The target is a bacterial cupin type-1 domain-containing protein.

Target sequence: MFVRNLLNCPEFTAGDGTQLRELLHPDKAALALRYSLAHATVPAGRTSTPHSLKTSEVYYILQGQGTMHIDNEAQAVKPGDAIYIPPGARQYIHNNGTDALVFLCIVDPAWRQEDETIYE

Starting minibinder: GLKFSEEEEQAMRNAHKTFQMSVYKTLKEAAESGGKISAEEVMANIRAAYDNYMGAMERIIKRAEERQQ

This is the structural model for those sequences.
Amino acid sequence: MFVRNLLNCPEFTAGDGTQLRELLHPDKAALALRYSLAHATVPAGRTSTPHSLKTSEVYYILQGQGTMHIDNEAQAVKPGDAIYIPPGARQYIHNNGTDALVFLCIVDPAWRQEDETIYE
Amino acid sequence: GLKFSEEEEQAMRNAHKTFQMSVYKTLKEAAESGGKISAEEVMANIRAAYDNYMGAMERIIKRAEERQQ
């Protein structure tokens, strides 16, 4: 059985500026998964740097209030929302709230740094 | 010698940009923290970014080698 607790995952600053903890990744443990799972935090009033992935991504909002931007669309998001981000889409999320915006990231195929394009 | 395709070169630039941004944002947050982020935390964060970058380079190089076989 493979179980990983969030508090045992090192936090680091991703290229888009989110505070990220990787929970499950097939390149880093013997897991028969195609996707990866991470936990991300955006502090109050902050916005992630616009970026795209060559792969598919899903956010699932756990806490906070935000505005999701995908290409030319924007939508308010709240806990319980699942957000599909298509391959190649330019994305960023803004924390409108006074608390941390917290969400899971599922990337399929698993997140790899060379798949990410960061826009300035 | 080892040669890279245009796609592989773009992947290398993408990986390098992400690494630069991770390091920059890590240092910026530490500076803005008012001393609340320890040197140990900063170094752990930078090491994580570096490990991801090295992984990307290894994968790109391996793809280039396999393409030329």

Every structure here is a computed model of binder and target together, so the binding outcomes are predictions, not measurements.

## Variant 1: position 25

We change the binder's Lys25 to His, for a predicted gain over the starting design. Lysine, on helix 1, lies against the target's Asp16 and Gly17 and hydrogen-bonds to Thr49. Histidine keeps these contacts, touches target Thr13 and bonds to the Gly15 backbone. That added anchoring probably outweighs a contact lost between binder Asn45 and target Phe12. This becomes the template, the best design so far, on which further edits are made.

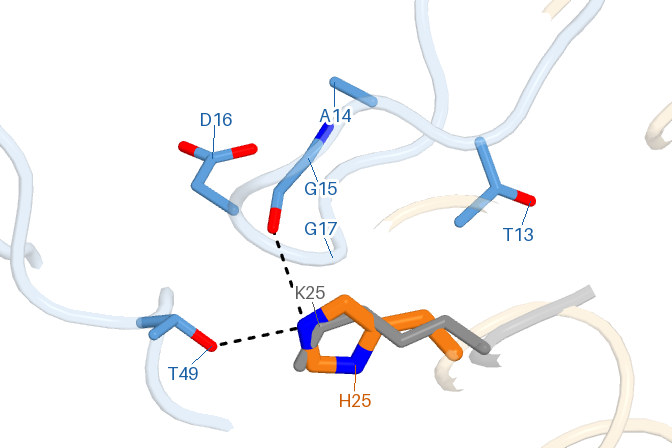
Lys25 to His, with the old side chain gray, the new one orange, and target residues including Thr13, Gly15 and Thr49 blue. In every panel, a dashed line is a polar contact in that particular model; the discussion ignores those that don't recur across predictions.

## Variant 2: positions 17, 52 and 59

Lys17 to Phe, Asn52 to Leu and Arg59 to His are together predicted to be strongly deleterious. The binder can no longer be placed reliably. The first two positions only graze the target in the template, so suspicion falls on helix 2's Arg59, whose salt bridges to target Asp27 and Glu114 a shorter, mostly neutral histidine would struggle to replace.

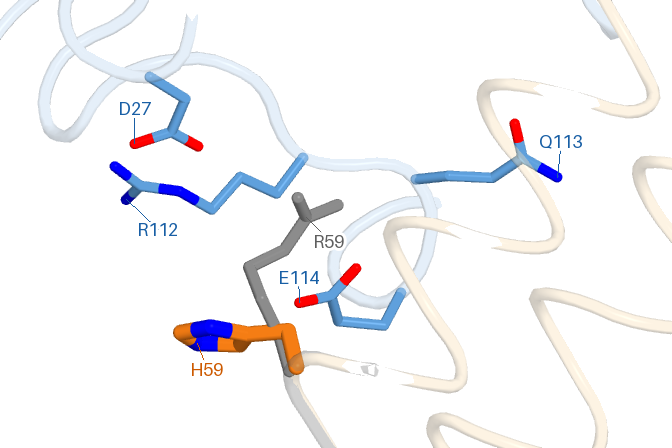
Arg59 to His, overlaid on the template's pose near target Asp27 and Glu114.

## Variant 3: positions 45, 56 and 59

Along helix 2, Asn45 to Lys, Ala56 to Arg and Arg59 to Asn give a large predicted loss. With no dependable pose, we can only infer why. Asn45's hydrogen bonding to target Thr13 and Arg59's salt bridges are at stake, and arginine may not fit where Ala56 meets target Glu114.

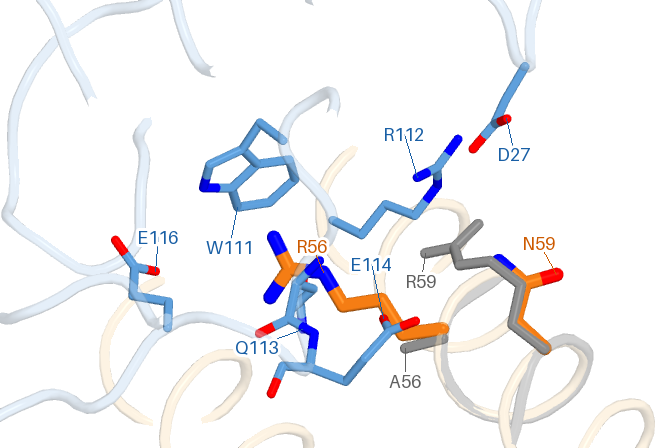
Ala56 to Arg and Arg59 to Asn, overlaid on the template's pose near target Asp27 and Glu114.

## Variant 4: positions 42, 63 and 68

Val42 to Ile, Arg63 to Glu and Gln68 to Asn are predicted to be neutral, so the template stays. Of these helix 2 residues, only Arg63 even brushes the target, at Glu114, and none of the replacements makes a lasting contact.

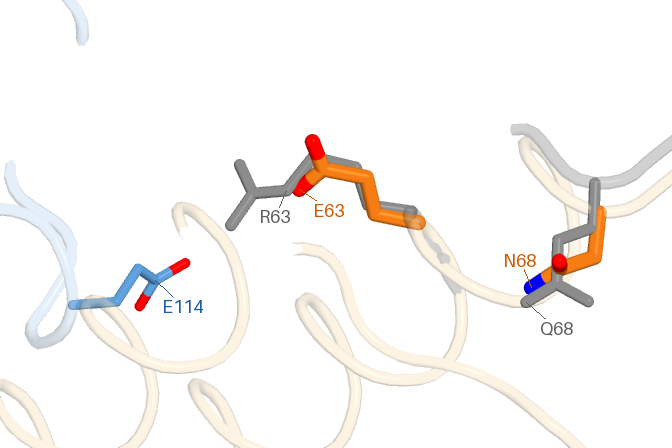
Arg63 to Glu and Gln68 to Asn, with target Glu114.

## Variant 5: positions 28, 48 and 52

Next, Lys28 to Arg, Ala48 to Ile and Asn52 to Asp are predicted to boost binding. Isoleucine extends alanine's nonpolar contact with target Phe12 to Pro10. Where asparagine only skimmed the surface, Asp52 forms a salt bridge with the target's own Lys28 and rests against Trp111 and Gln113. The binder's position 28, previously out of contact, now puts a positive charge near target Arg46, so the other two edits seem likelier contributors, though neither is tested alone. All three enter the template.

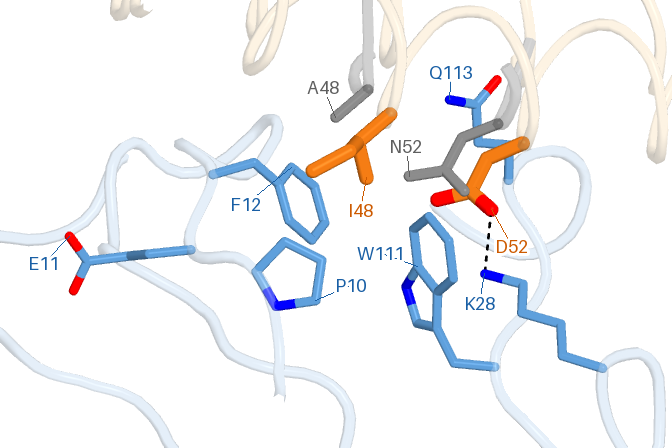
Asn52 to Asp and Ala48 to Ile, with target Pro10, Phe12, Lys28 and Trp111.

## Variant 6: positions 14, 17 and 56

Asn14 to Ser, Lys17 to Gly and Ala56 to Tyr are expected to reduce affinity sharply. In the template, Asn14 and Lys17 hydrogen-bond to the target backbone at Glu114 and Glu120, respectively. The variant's placement is uncertain, but those bonds may be lost, glycine may loosen helix 1, and tyrosine may crowd target Glu114.

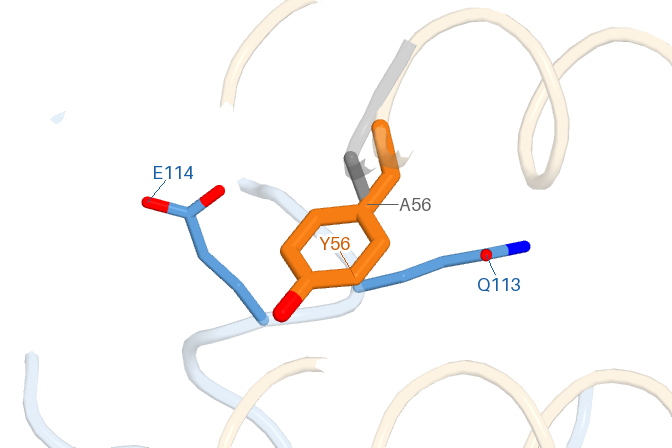
Ala56 to Tyr, beside target Gln113 and Glu114.

## Variant 7: positions 14, 19 and 32

With Asn14 to Glu, Phe19 to Asp and Glu32 to Trp, we get a large predicted loss. No clear binding mode emerges. Glutamate at 14 would face the target's acidic Glu114 and Glu116, suggesting repulsion. Phe19 and Glu32 only graze target Gln113 and Arg46, respectively, although replacing an aromatic ring with a charge could disturb the binder's own fold.

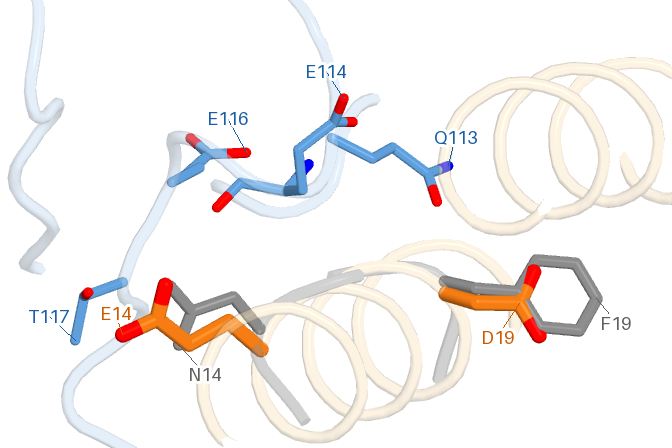
Asn14 to Glu and Phe19 to Asp, overlaid on the template's pose near target Gln113, Glu114 and Glu116.

## Variant 8: positions 22, 49 and 53

Ser22 to Phe, Ala49 to Thr and Tyr53 to Val are predicted to diminish binding greatly. Phenylalanine trades serine's hydrogen bond to the target's Thr13 backbone for contact with Ala14. Position 49 loses its backbone bond to target Gln113, while 53 keeps its own. Binder Asn14 gains a bond to target Thr117, but Lys17 and His25 lose their hydrogen bonds, perhaps because the bulky ring displaces helix 1.

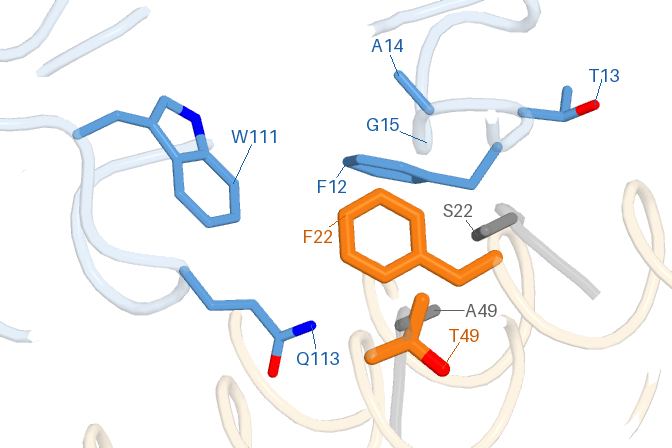
Ser22 to Phe and Ala49 to Thr, with target Phe12, Thr13, Ala14 and Gln113.

## Variant 9: positions 15, 21 and 59

Combining Ala15 to Ser, Met21 to Glu and Arg59 to Ala is predicted to be highly deleterious. The pose becomes unreliable. Plausibly, charge is unwelcome where Met21 covers target Gly15 and Ile118, and alanine cannot supply Arg59's salt bridges. Serine also adds polarity where Ala15 meets target Gln113.

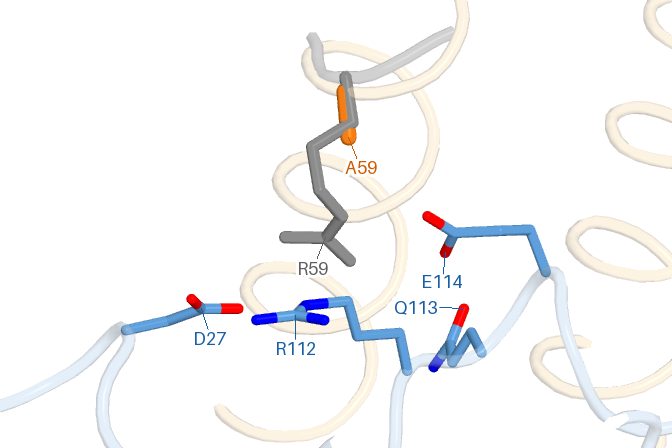
Arg59 to Ala, overlaid on the template's pose near target Asp27, Arg112 and Glu114.

## Variant 10: position 29

Glu29 to His leaves predicted binding essentially unchanged and is not kept. A hydrogen bond to target Thr13 gives way to a glancing contact with Gln19, and other helix 1 contacts shift around target Ile118 and Glu120. Glutamate's bond therefore seems dispensable.

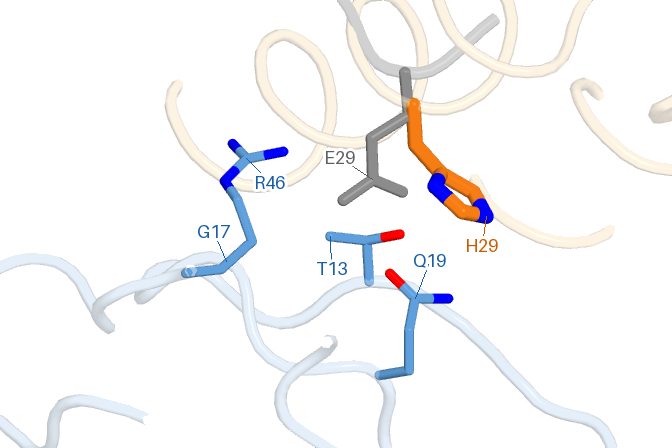
Glu29 to His, with target Thr13, Gln19 and Arg46.

## Variant 11: position 14

Asn14 to Arg, on its own, produces a large predicted loss. Asparagine nestles against target Glu114 and Glu116 and bonds to the Glu114 backbone, whereas arginine yields no trustworthy pose despite its complementary charge. Since the serine and glutamate variants also fare poorly, size and hydrogen-bond geometry may matter more here than charge.

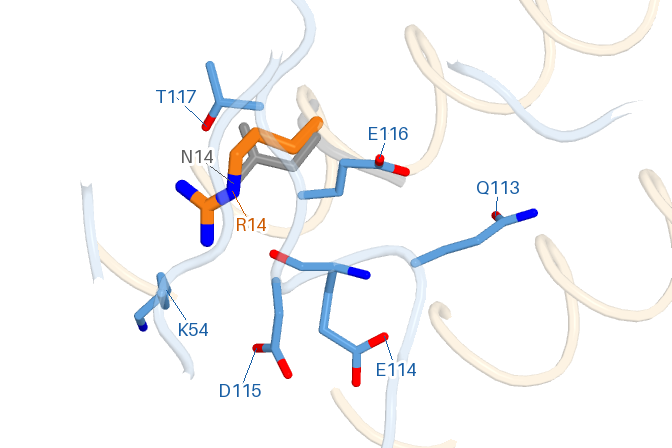
Asn14 to Arg, overlaid on the template's pose near target Lys54, Glu114 and Glu116.

## Variant 12: positions 15, 25 and 29

Ala15 to Arg, His25 to Tyr and Glu29 to Ile are expected to reduce affinity substantially. The new contacts cannot be read reliably. Arginine may crowd target Gln113, and tyrosine may be too long to reproduce histidine's bonds to target Gly15 and Thr49. Isoleucine's side chain cannot hydrogen-bond to target Thr13, though losing that bond is tolerated in variant 10.

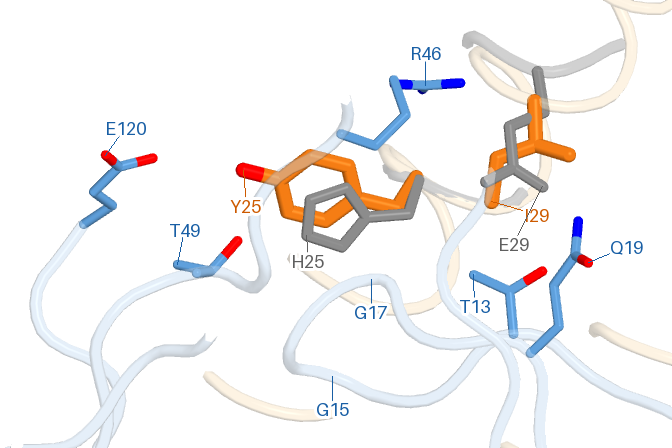
His25 to Tyr and Glu29 to Ile, overlaid on the template's pose near target Thr13, Gly15 and Thr49.

## Variant 13: positions 24, 47 and 49

Tyr24 to Lys, Arg47 to Gln and Ala49 to Pro are expected to enhance affinity. Tyrosine has no stable target partner, but lysine reaches from helix 1 to form a salt bridge with target Glu120. Proline keeps the backbone bond to target Gln113 and sets its nonpolar ring against Phe12, while position 47 stays out of contact. Binder Ser22 also gains a bond to the target's Gly15 backbone. We cannot divide the credit, and all three edits join the template.

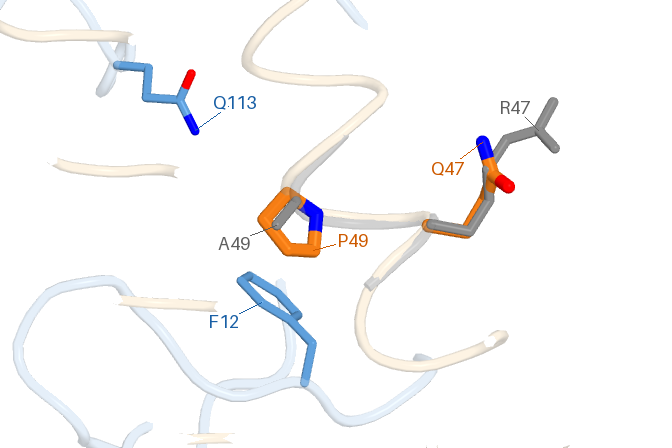
Ala49 to Pro and Arg47 to Gln, with target Phe12 and Gln113.

## Variant 14: positions 19, 56 and 59

For Phe19 to Gln, Ala56 to Tyr and Arg59 to Trp, the predicted loss is large. The complex is too uncertain to inspect, but bulky rings would replace both a snug alanine and a salt-bridging arginine beside target Glu114. Phe19's faint contact with target Gln113 explains little.

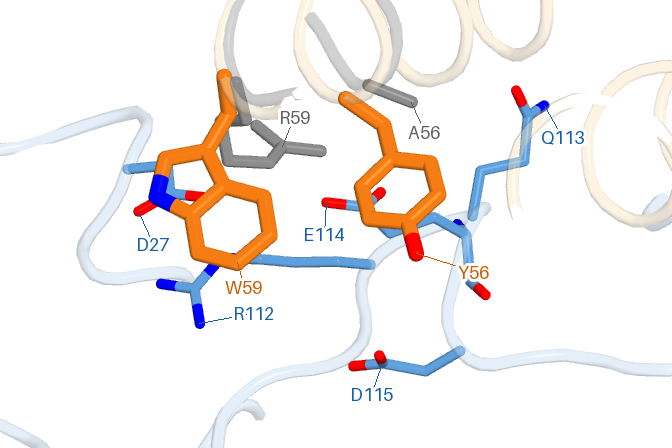
Arg59 to Trp and Ala56 to Tyr, overlaid on the template's pose near target Asp27, Arg112 and Glu114.

## Variant 15: positions 18, 19 and 22

On helix 1, Thr18 to Tyr, Phe19 to Leu and Ser22 to Gly are predicted to be severely deleterious. No convincing pose remains. Tyrosine may overfill threonine's space against target Gln113 and Ile118, while glycine lacks serine's hydroxyl for bonding to the target backbone at Thr13 and Gly15.

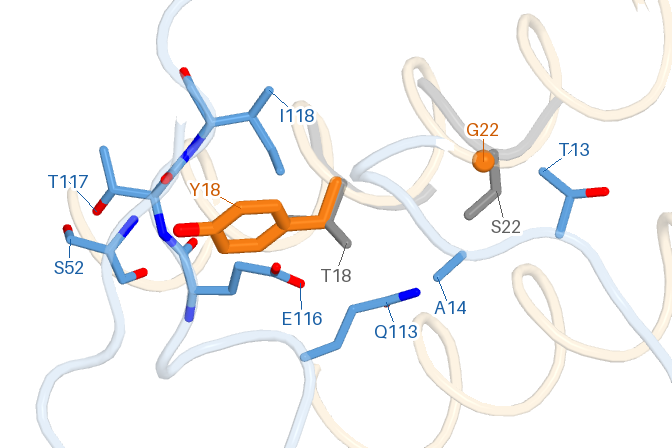
Thr18 to Tyr and Ser22 to Gly, overlaid on the template's pose near target Thr13, Gln113 and Ile118.

## Variant 16: positions 24, 29 and 49

Lys24 to Met, Glu29 to Asp and Pro49 to Ile are predicted to diminish binding steeply. The binder's placement is unresolved. Methionine cannot form the salt bridge to target Glu120, aspartate may fall short of target Thr13, and branched isoleucine may fit poorly by target Phe12 and Gln113.

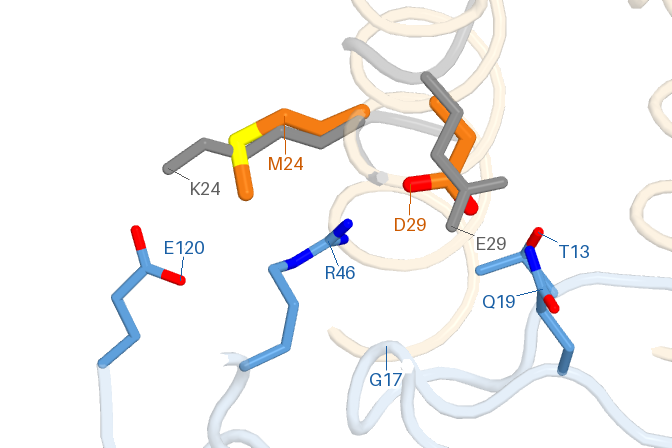
Glu29 to Asp and Lys24 to Met, overlaid on the template's pose near target Thr13 and Glu120.

## What this target wants

The best design is variant 13, a large predicted gain over the start. It carries Tyr24 to Lys, Lys25 to His, Lys28 to Arg, Arg47 to Gln, Ala48 to Ile, Ala49 to Pro and Asn52 to Asp.

Final sequence: GLKFSEEEEQAMRNAHKTFQMSVKHTLREAAESGGKISAEEVMANIQIPYDDYMGAMERIIKRAEERQQ

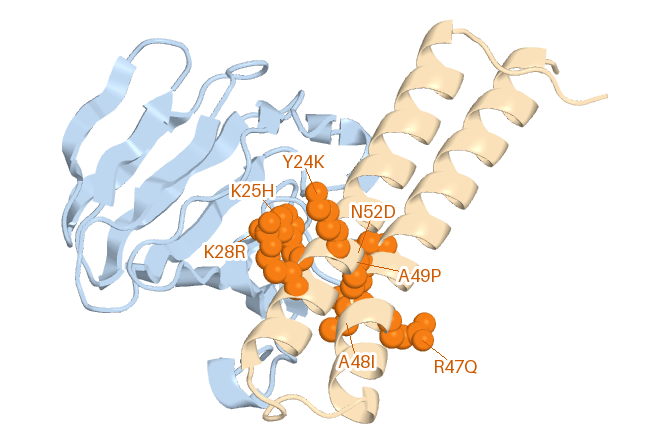
The final complex, with the target pale blue, the binder pale orange and side chains that differ from the start as orange spheres.

On binder helix 1, the predictions favor compact polar side chains that hydrogen-bond to the target's backbone: Asn14 to Glu114, Ser22 to Thr13 and Gly15, and His25 to Gly15. Binder Thr18 and Met21 cover target Ile118, and Lys24 offers a positive charge to target Glu120.

On helix 2, they favor nonpolar Ile48 and Pro49 against target Phe12, acidic Asp52 opposite target Lys28, and a long, positive Arg59 reaching target Asp27 and Glu114.

They argue against bulk at binder positions 15, 18, 22 and 56, charge at 14 or acidity at 21, and replacing Phe19 or Arg59. Only the preferences at 14 and 25 have support from single edits; the rest are inferred from contacts and from edits made together.